The target was the phage tail assembly chaperone protein (E, or 41 or 14).

Target sequence: MLSRESILAADDLPREEVSIPEWNGTVFVQTMTGTERDRLEAAYNKEPGKDFRARMAVATVCDETGKRLFSEKDILPLGTKSAAALDRILEVAMRLSAFTKKDVDALEGNSNASPSEDSASSSH

Starting nanobody, numbered sequentially rather than by an antibody scheme: QVQLQESGGGLVQPGGSLRLSCAASGFAFDVTDMYWVRQAPGEGREWVSVIIFLEGRTYYADSVKGRFTIARDNVKNTLYLLMDSLKSDDTAVYYCAAAVLDLSRGRLRLHWGQGTQVTVSS

This is the structural model for those sequences.
């Protein structure tokens, strides 16, 4: 049985080191807290797509201890940085956030039926 | 509100060409993977092509490779399918689809347009 204390003490934000060649180094990308996700959602709903790469980086990029490197004031400066670098961060952030893509996977797996198993499985 | 509206379908002879358009709004178009999917009469939906936001990579089903080209215009929020060398087997309703981020549910969800009919007939 979980307790209030064990829940609040849990280290529950997985993170992954990401190489950023454009910046000659690495950062960590960590999943979002409930508050960070609420803030990201509010901004997205207000202006879908605006500064999205930068906002995702603010919400997820951290050091090796999980401490965030950026805050809201960094959105505009981050927006001036390499899109390829920010896309490396974005890709990991979306994967770690466990965004379920069941419908998308079914679509991609539902290409032409083929007796071969190379592109899409039709065998039992 | 996610909106996808296809246009440009019609009747065309074998060997002909068409350009389909899909006007999109209500989501972050330039960071969203976009699809063309078709459904022939009496069949399930068949994946045709995808353009992935990362590096703008494009992929095609074997049945259309070399004949169809997917493209997008991030300024106009419009997806295109350029179809060349059309065959009778290409007759279908063509749908635009978007794998849109649903932050409140923590998932990518497919959103679909209403479709545009393409008929290839001699």
């Amino acid at each position: 049985m979980l307790s209030r204390e064990s829940i609040l003490a849990a280290d529950d934000l997985p993170r992954e080191e990401v190489s950023i060649p454009e910046w000659n180094g690495t950062v960590f990308v960590q999943t979002m807290t409930g508050t960070e996700r609420d803030r990201l959602e509010a901004a997205y709903n207000k202006e879908p797509g605006k500064d999205f790469r930068a906002r995702m980086a603010v919400a997820t990029v951290c050091d090796e201890t999980g401490k965030r490197l950026f805050s809201e004031k960094d959105i505009l400066p981050l927006g001036t940085k390499s899109a390829a670098a920010l896309d490396r961060i974005l890709e990991v952030a979306m994967r770690l956030s466990a965004f379920t893509k069941k419908d998308v996977d079914a679509l991609e797996g539902n290409s032409n039926a083929s007796p071969s198993e190379d592109s899409a499985s039709s065998s039992h | 509100q996610v909106q996808l509206q296809e246009s440009g379908g019609g009747l065309v002879q074998p060997g002909g060409s068409l350009r389909l358009s899909c006007a999109a709004s209500g989501f972050a178009f330039d960071v969203t993977d976009m699809y063309w999917v078709r459904q022939a009469p009496g069949e399930g939906r068949e994946w045709v092509s995808v353009i992935i936001f990362l590096e703008g990579r494009t992929y095609y089903a074997d049945s259309v490779k070399g004949r169809f080209t997917i493209a997008r215009d991030n300024v106009k929020n419009t997806l295109y399918l350029l179809m060349d060398s059309l065959k009778s087997d290409d007759t279908a309703v063509y749908y635009c689809a978007a794998a849109v981020l649903d932050l409140s549910r923590g998932r990518l969800r497919l959103h679909w347009g209403q479709g545009t009919q393409v008929t290839v007939s001699s």

All structures and effects on binding described here were computed, not measured.

## Step 1: Val31Trp, Gly106Val, Leu108Ser, Leu110Gln

The first step combined Val31Trp in CDR1 with Gly106Val, Leu108Ser and Leu110Gln in CDR3. Val31 had touched target Phe52, Gly106 and Leu108 had formed backbone hydrogen bonds with target Thr100, and Leu110 had rested on target Asp103, Val104 and Leu107.

The variant ranked far worse than the starting design, which remained the reference, the best design so far. No reliable binding mode emerged, so neither the contacts nor any single mutation could be blamed.

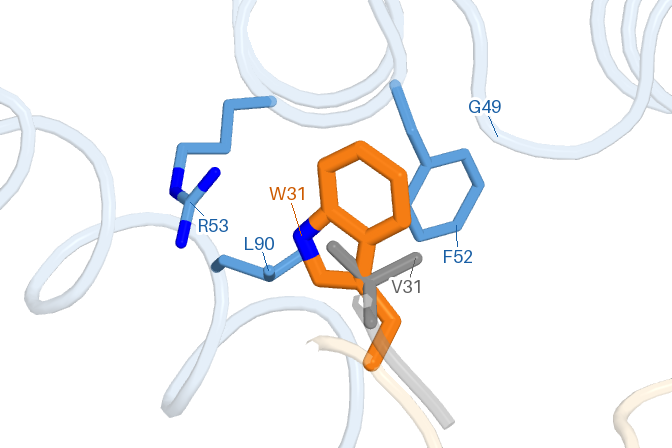
Val31Trp, with the old side chain in gray, the new one in orange, and target Gly49, Phe52, Arg53 and Leu90 in blue. Only one of the repeated predictions is pictured each time, with dashes for its possible hydrogen bonds; the text follows the consensus of the predictions, so the two can differ.

## Step 2: Arg105Leu

Arg105Leu removed a CDR3 charge that had only grazed target Arg37. The mutation was predicted to be tolerated, without benefit, and was not kept. Leucine made equally little contact, suggesting a peripheral position, although binder Ala28 lost its packing against target Tyr44.

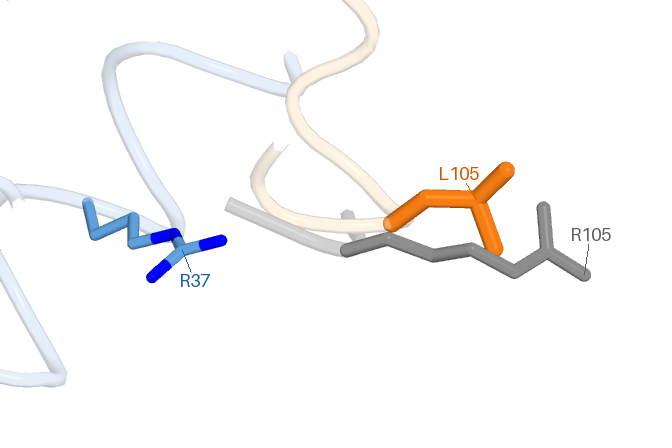
Arg105Leu beside target Arg37.

## Step 3: Ala28Trp

Ala28Trp enlarged a CDR1 residue that had lain against target Tyr44 and hydrogen-bonded to it through the backbone. The variant scored below the reference and was dropped. It could not be placed on the target with confidence, so crowding by the large indole was only a possible explanation.

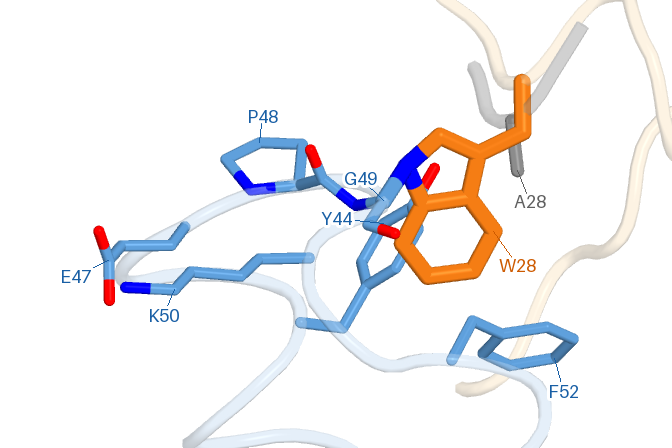
Ala28Trp near target Tyr44, Pro48, Gly49 and Phe52.

## Step 4: Leu54Val

Leu54Val shortened a CDR2 side chain that had touched target Asp87 and Glu91. The result ranked about level with the reference, which stayed in place.

Valine reached only Glu91, and the binder shifted. Its Glu55 and Arg57 gained salt bridges to target Arg88 and Glu91, respectively, while its Ala28 stopped packing against target Tyr44. Gains and losses may have cancelled.

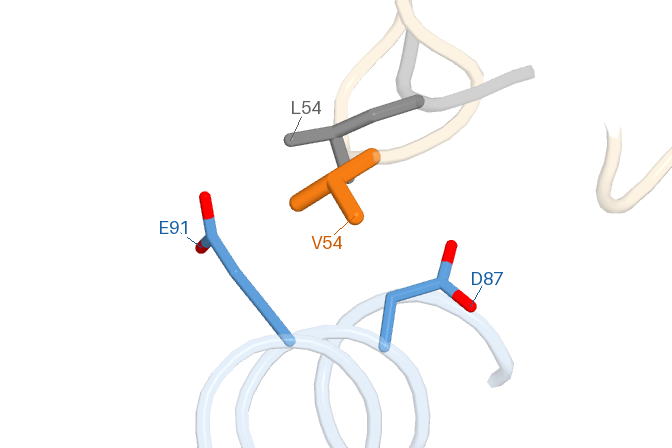
Leu54Val with target Asp87 and Glu91.

## Step 5: Ile52Tyr

Ile52Tyr changed a CDR2 residue that had made no consistent contact with the target. This design ranked better and became the reference.

The tyrosine hydrogen-bonded to target Glu108, and binder Tyr59 and Lys65 met target Pro115 and Ser116, although binder Ala28 lost its backbone bond to target Tyr44. The longer side chain probably helped by bringing a hydroxyl to a carboxylate that isoleucine could not engage.

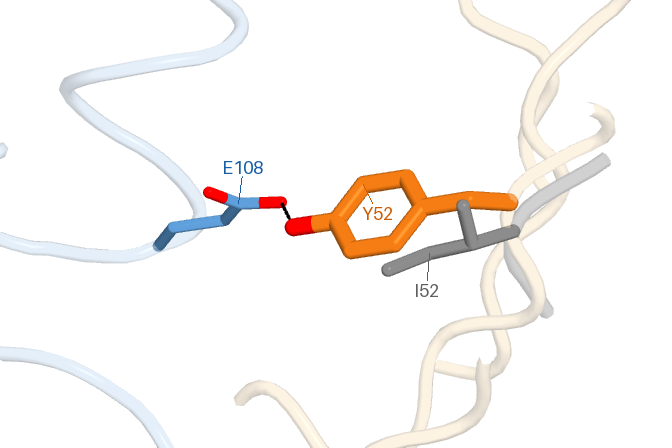
Ile52Tyr and target Glu108.

## Step 6: Val31Ile, Leu103Ile, Leu108Phe, Arg109Asp

Val31Ile came with Leu103Ile, Leu108Phe and Arg109Asp in CDR3. Val31 had touched target Phe52. Leu103 had sat among target Leu40, Glu41, Tyr44 and Phe99, its backbone bonded to target Arg37. Leu108 had contacted target Thr100 and Lys101, and Arg109 had brushed target Asp103.

The combination was predicted to be advantageous, and all four mutations were carried forward. In a shifted pose, Ile31 added target Tyr44 and Gly49 to its neighbours, and Phe108 added target Met94 and Phe99. Ile103 lost target Leu40, and Asp109 had no lasting partner. Fuller hydrophobic packing plausibly explained the gain, but the individual contributions were not separated.

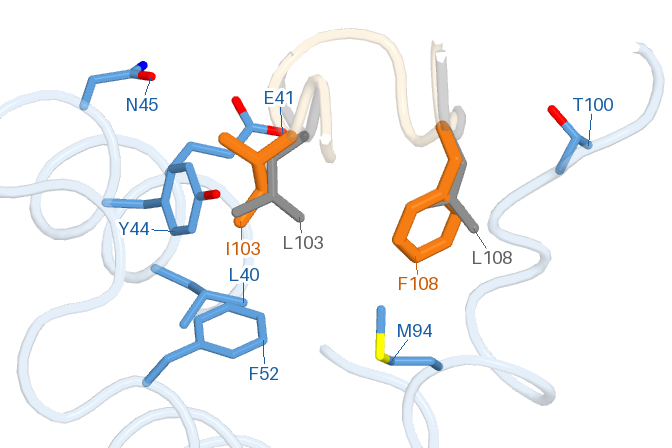
Leu103Ile and Leu108Phe among target Leu40, Glu41, Tyr44, Met94 and Thr100.

## Step 7: Tyr35Ala, Tyr52Asn, Ile103Trp, Gly106Trp

Tyr35Ala and Tyr52Asn removed aromatic rings, while Ile103Trp and Gly106Trp added them. Both tyrosines had hydrogen-bonded to target Glu108, and Tyr35, in CDR1, had also covered target Val104 and Leu107. Ile103 had packed against target Glu41, Tyr44 and Phe99, and Gly106 had paired with the backbone of target Thr100.

Scoring far below the reference, the variant was discarded. Asn52 kept its hydrogen bond, but Ala35 hardly reached the target. Trp103 gained target Leu40 and Phe52, and Trp106 met target Met32, Arg37, Ser97 and Phe99. The binder moved, however, and its Phe108 lost the backbone bond to Thr100. The new packing apparently could not replace what was disrupted.

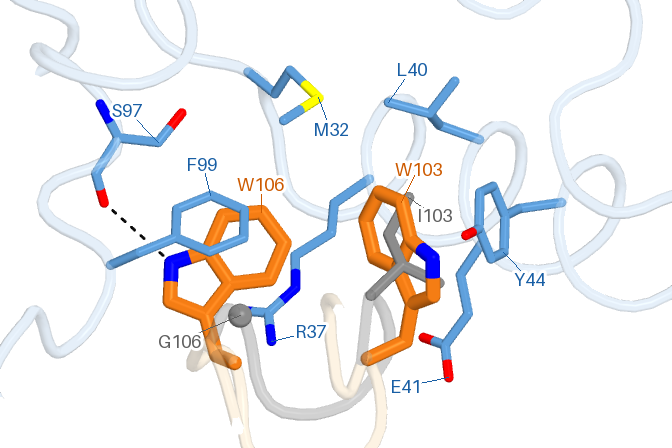
Ile103Trp and Gly106Trp with target Met32, Arg37, Tyr44, Ser97 and Phe99.

## Step 8: Ile103Phe

Ile103Phe put a ring where isoleucine had met target Glu41, Tyr44 and Phe99. Expected affinity was essentially unchanged, and the reference kept isoleucine.

Phenylalanine added packing against target Arg37, Leu40 and Phe52, so the site seemed to have room for it. Elsewhere, binder Glu55 approached target Glu91, and their repulsion may have offset any gain.

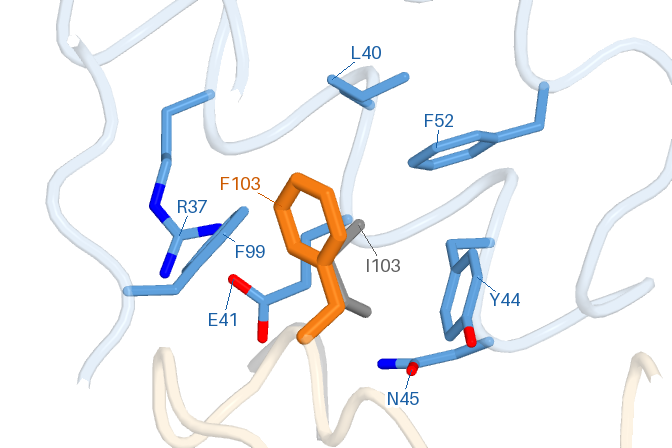
Ile103Phe among target Arg37, Leu40, Glu41, Tyr44, Phe52 and Phe99.

## Step 9: Ala99Glu

Ala99Glu introduced a charge in CDR3, where alanine had rested on target Val104. The mutation was predicted to be damaging and was left behind. The pose changed, and glutamate merely skimmed target Lys101, Lys102 and Asp103, forming no salt bridge. A small nonpolar group probably suited the valine better than a carboxylate, which is costly to remove from water.

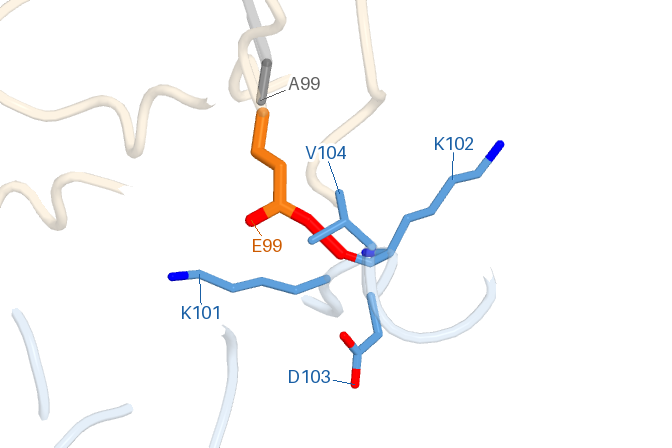
Ala99Glu near target Lys101, Lys102, Asp103 and Val104.

## Step 10: Tyr35Phe

Tyr35Phe deleted the hydroxyl that had bonded to target Glu108. The variant scored about the same as the reference, so tyrosine stayed. Despite a shift in pose, the ring still covered target Val104, Leu107 and Glu108, suggesting that packing mattered more here than the hydrogen bond.

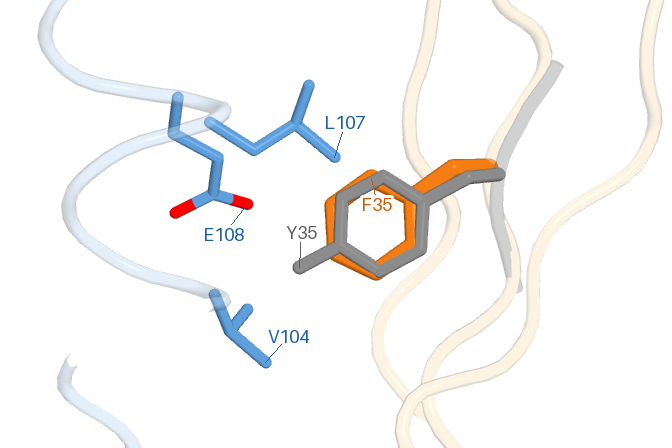
Tyr35Phe with target Val104, Leu107 and Glu108.

## Step 11: Thr32Ser

Thr32Ser trimmed a methyl group from a CDR1 residue with no persistent target contact. It scored above the reference and was adopted. Serine found no partner either, so the contacts did not explain the improvement.

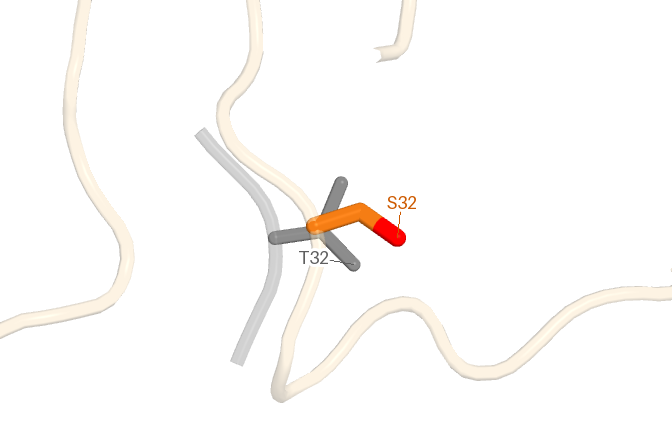
Thr32Ser, with no target residue close enough to be drawn.

## Step 12: Tyr59Phe, Arg105Leu

Tyr59Phe in CDR2 was paired with Arg105Leu in CDR3. The old residues had made only glancing contact with target Ser119 and Arg37, respectively. Together the mutations were expected to enhance affinity, and both entered the reference.

Phe59 settled against target Pro115 and Ser116, while Leu105 remained marginal. Aromatic rings stack well on proline, and Arg105Leu alone had been neutral, so Phe59 was the likelier contributor, although that earlier test used a different reference.

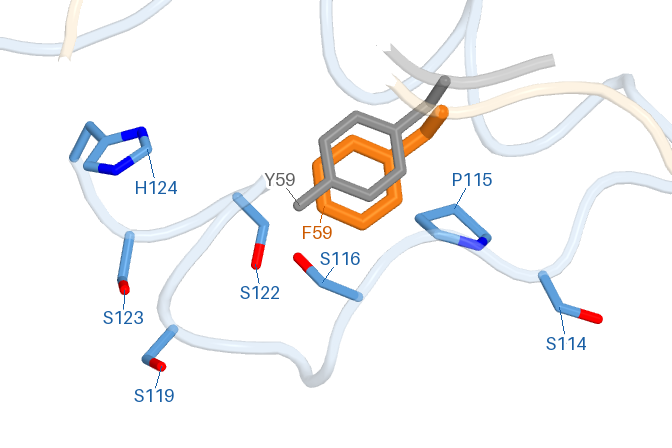
Tyr59Phe near target Ser114, Pro115, Ser116 and Ser119.

## Step 13: Ile31Val, Tyr52Arg, Leu101Phe, Phe108Leu

The reversions Ile31Val and Phe108Leu accompanied Tyr52Arg and Leu101Phe. Ile31 and the CDR3 residue Leu101 had shared target Tyr44 and Phe52, with Leu101 also touching target Phe99. Tyr52 had bonded to target Glu108. Phe108 had lain on target Met94 and Lys101, with backbone bonds to target Thr100 and Lys102.

This set ranked far worse and was rejected. In the altered pose, Val31 left target Tyr44, and Phe101 moved to target Met56, Met94 and Ser97. Arg52 found no stable partner, and Leu108 touched only target Phe99. Several anchors were lost together, which probably explained the size of the drop.

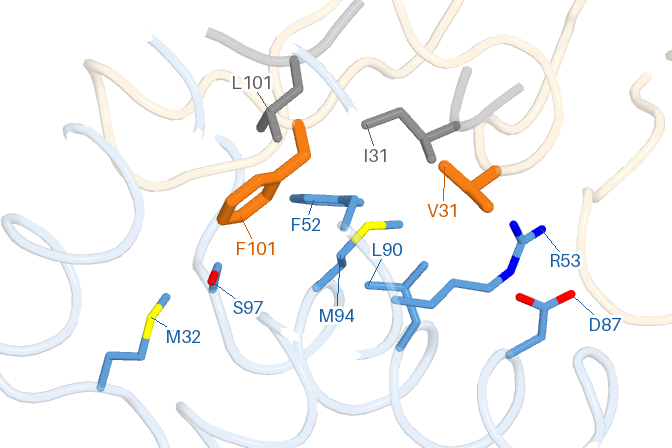
Leu101Phe and Ile31Val with target Phe52, Arg53, Leu90, Met94 and Ser97.

## Step 14: Ile31Val, Tyr52Gly, Ile103Phe, Asp109Arg

This step combined Ile31Val, Tyr52Gly, Ile103Phe and Asp109Arg. Both isoleucines had touched target Tyr44, Tyr52 had bonded to target Glu108, and Asp109 had scarcely reached target Lys102.

A large reduction in affinity was expected, and the reference stood. The binder shifted: Val31 retained only target Phe52, Gly52 had no partner, Phe103 packed as in step 8, and Arg109 brushed target Asp103. Since Ile103Phe alone had been tolerated, the lost contacts at positions 31 and 52 were plausible causes, though neither was isolated.

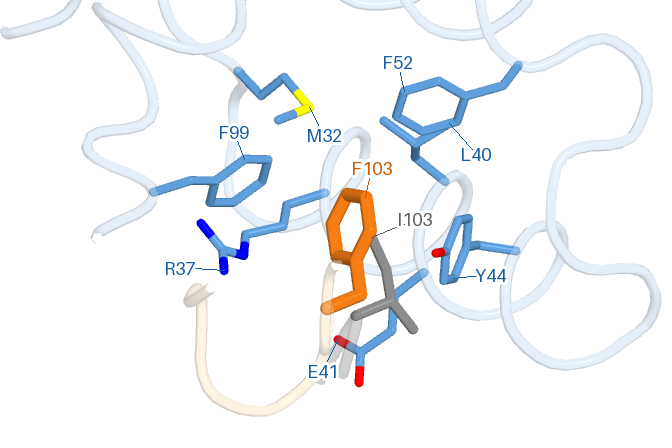
Ile103Phe with target Met32, Arg37, Leu40, Tyr44, Phe52 and Phe99.

## Step 15: Phe108Arg

Phe108Arg placed a positive charge where the ring had contacted target Met94 and Lys101. It was predicted to be highly damaging and was not retained.

Arginine still touched both residues and hydrogen-bonded to the backbone of target Phe99, but its charge lay close to that of Lys101. Binder Phe53 and Ile103 also lost target Met94 and Phe99, respectively. Repulsion and looser packing probably both contributed.

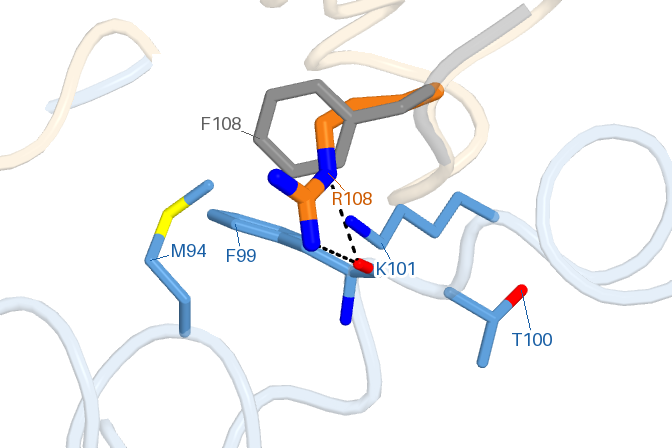
Phe108Arg with target Met94, Phe99, Thr100 and Lys101.

## Step 16: Phe108Glu

Phe108Glu replaced the same ring, against target Met94 and Lys101, with a negative charge. The variant scored far below the reference and was set aside. Glutamate kept the backbone bond to target Thr100 and touched Lys101, but made no salt bridge and lost Met94. Since either charge fared badly, repulsion alone seemed insufficient to explain this position.

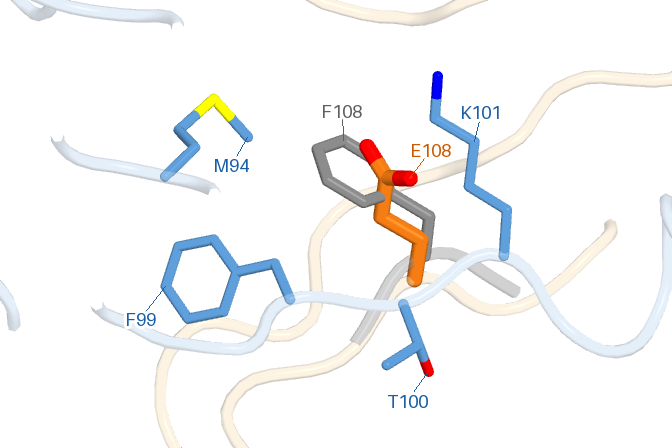
Phe108Glu beside target Met94, Phe99, Thr100 and Lys101.

## Step 17: Phe108Thr

Phe108Thr exchanged the ring on target Met94 and Lys101 for a small, uncharged polar group. It ranked far worse, leaving the reference unchanged.

The pose shifted, and threonine held target Thr100 and Lys101 but not Met94. Like arginine and glutamate, it lacked the backbone bond to target Lys102. The simplest reading was that a large hydrophobic side chain both filled this site and positioned the loop.

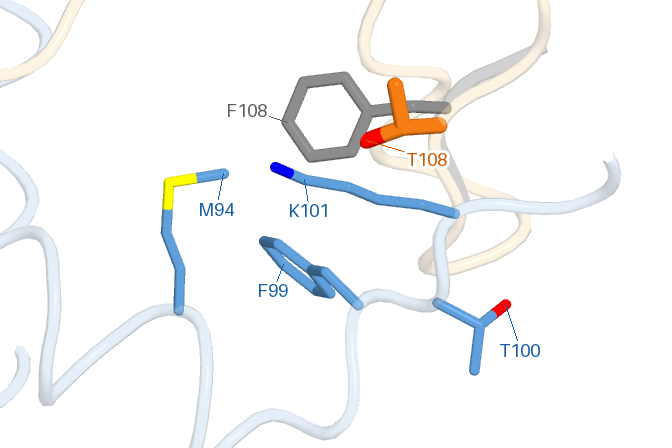
Phe108Thr near target Met94, Phe99, Thr100 and Lys101.

## The final design and what the predictions favored

The best design was the reference established in step 12. It carried Val31Ile, Thr32Ser, Ile52Tyr, Tyr59Phe, Leu103Ile, Arg105Leu, Leu108Phe and Arg109Asp, ranked far better than the start, and had a confidently predicted interface.

Final sequence: QVQLQESGGGLVQPGGSLRLSCAASGFAFDISDMYWVRQAPGEGREWVSVIYFLEGRTFYADSVKGRFTIARDNVKNTLYLLMDSLKSDDTAVYYCAAAVLDISLGRFDLHWGQGTQVTVSS

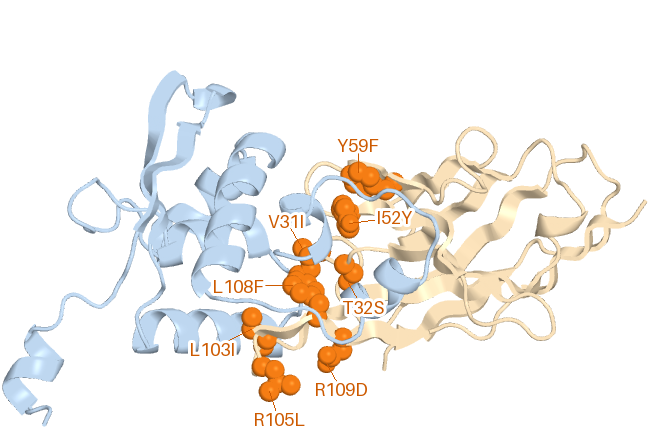
The final complex, with the target in pale blue, the binder in pale orange, and side chains that differ from the start as orange spheres.

The predictions favored a hydrophobic CDR3 whose backbone, at Gly106 and Phe108, paired with the target loop around Thr100. The clearest side-chain preference was for phenylalanine at 108, against target Met94 and Lys101. Aliphatic residues at binder positions 31, 101 and 103 covered target Tyr44, Phe52 and Phe99, and position 103 also accepted phenylalanine.

Along the target helix bearing Val104, Leu107 and Glu108, the favored binder offered an aromatic ring at 35, a hydrogen-bonding tyrosine at 52 and a small alanine at 99, supported by its Leu110 and framework Val37, Trp47 and Trp112. Binder Phe53 and Leu54 covered the target surface around Leu90. Phenylalanine at 59 probably helped against target Pro115, and serine at 32 was favored without an evident contact.

The predictions argued against charged or small polar residues at 108, glutamate at 99, tryptophan at 28, and combinations that stripped away Tyr52 or disturbed the CDR3 backbone pairing, even when they added contacts elsewhere.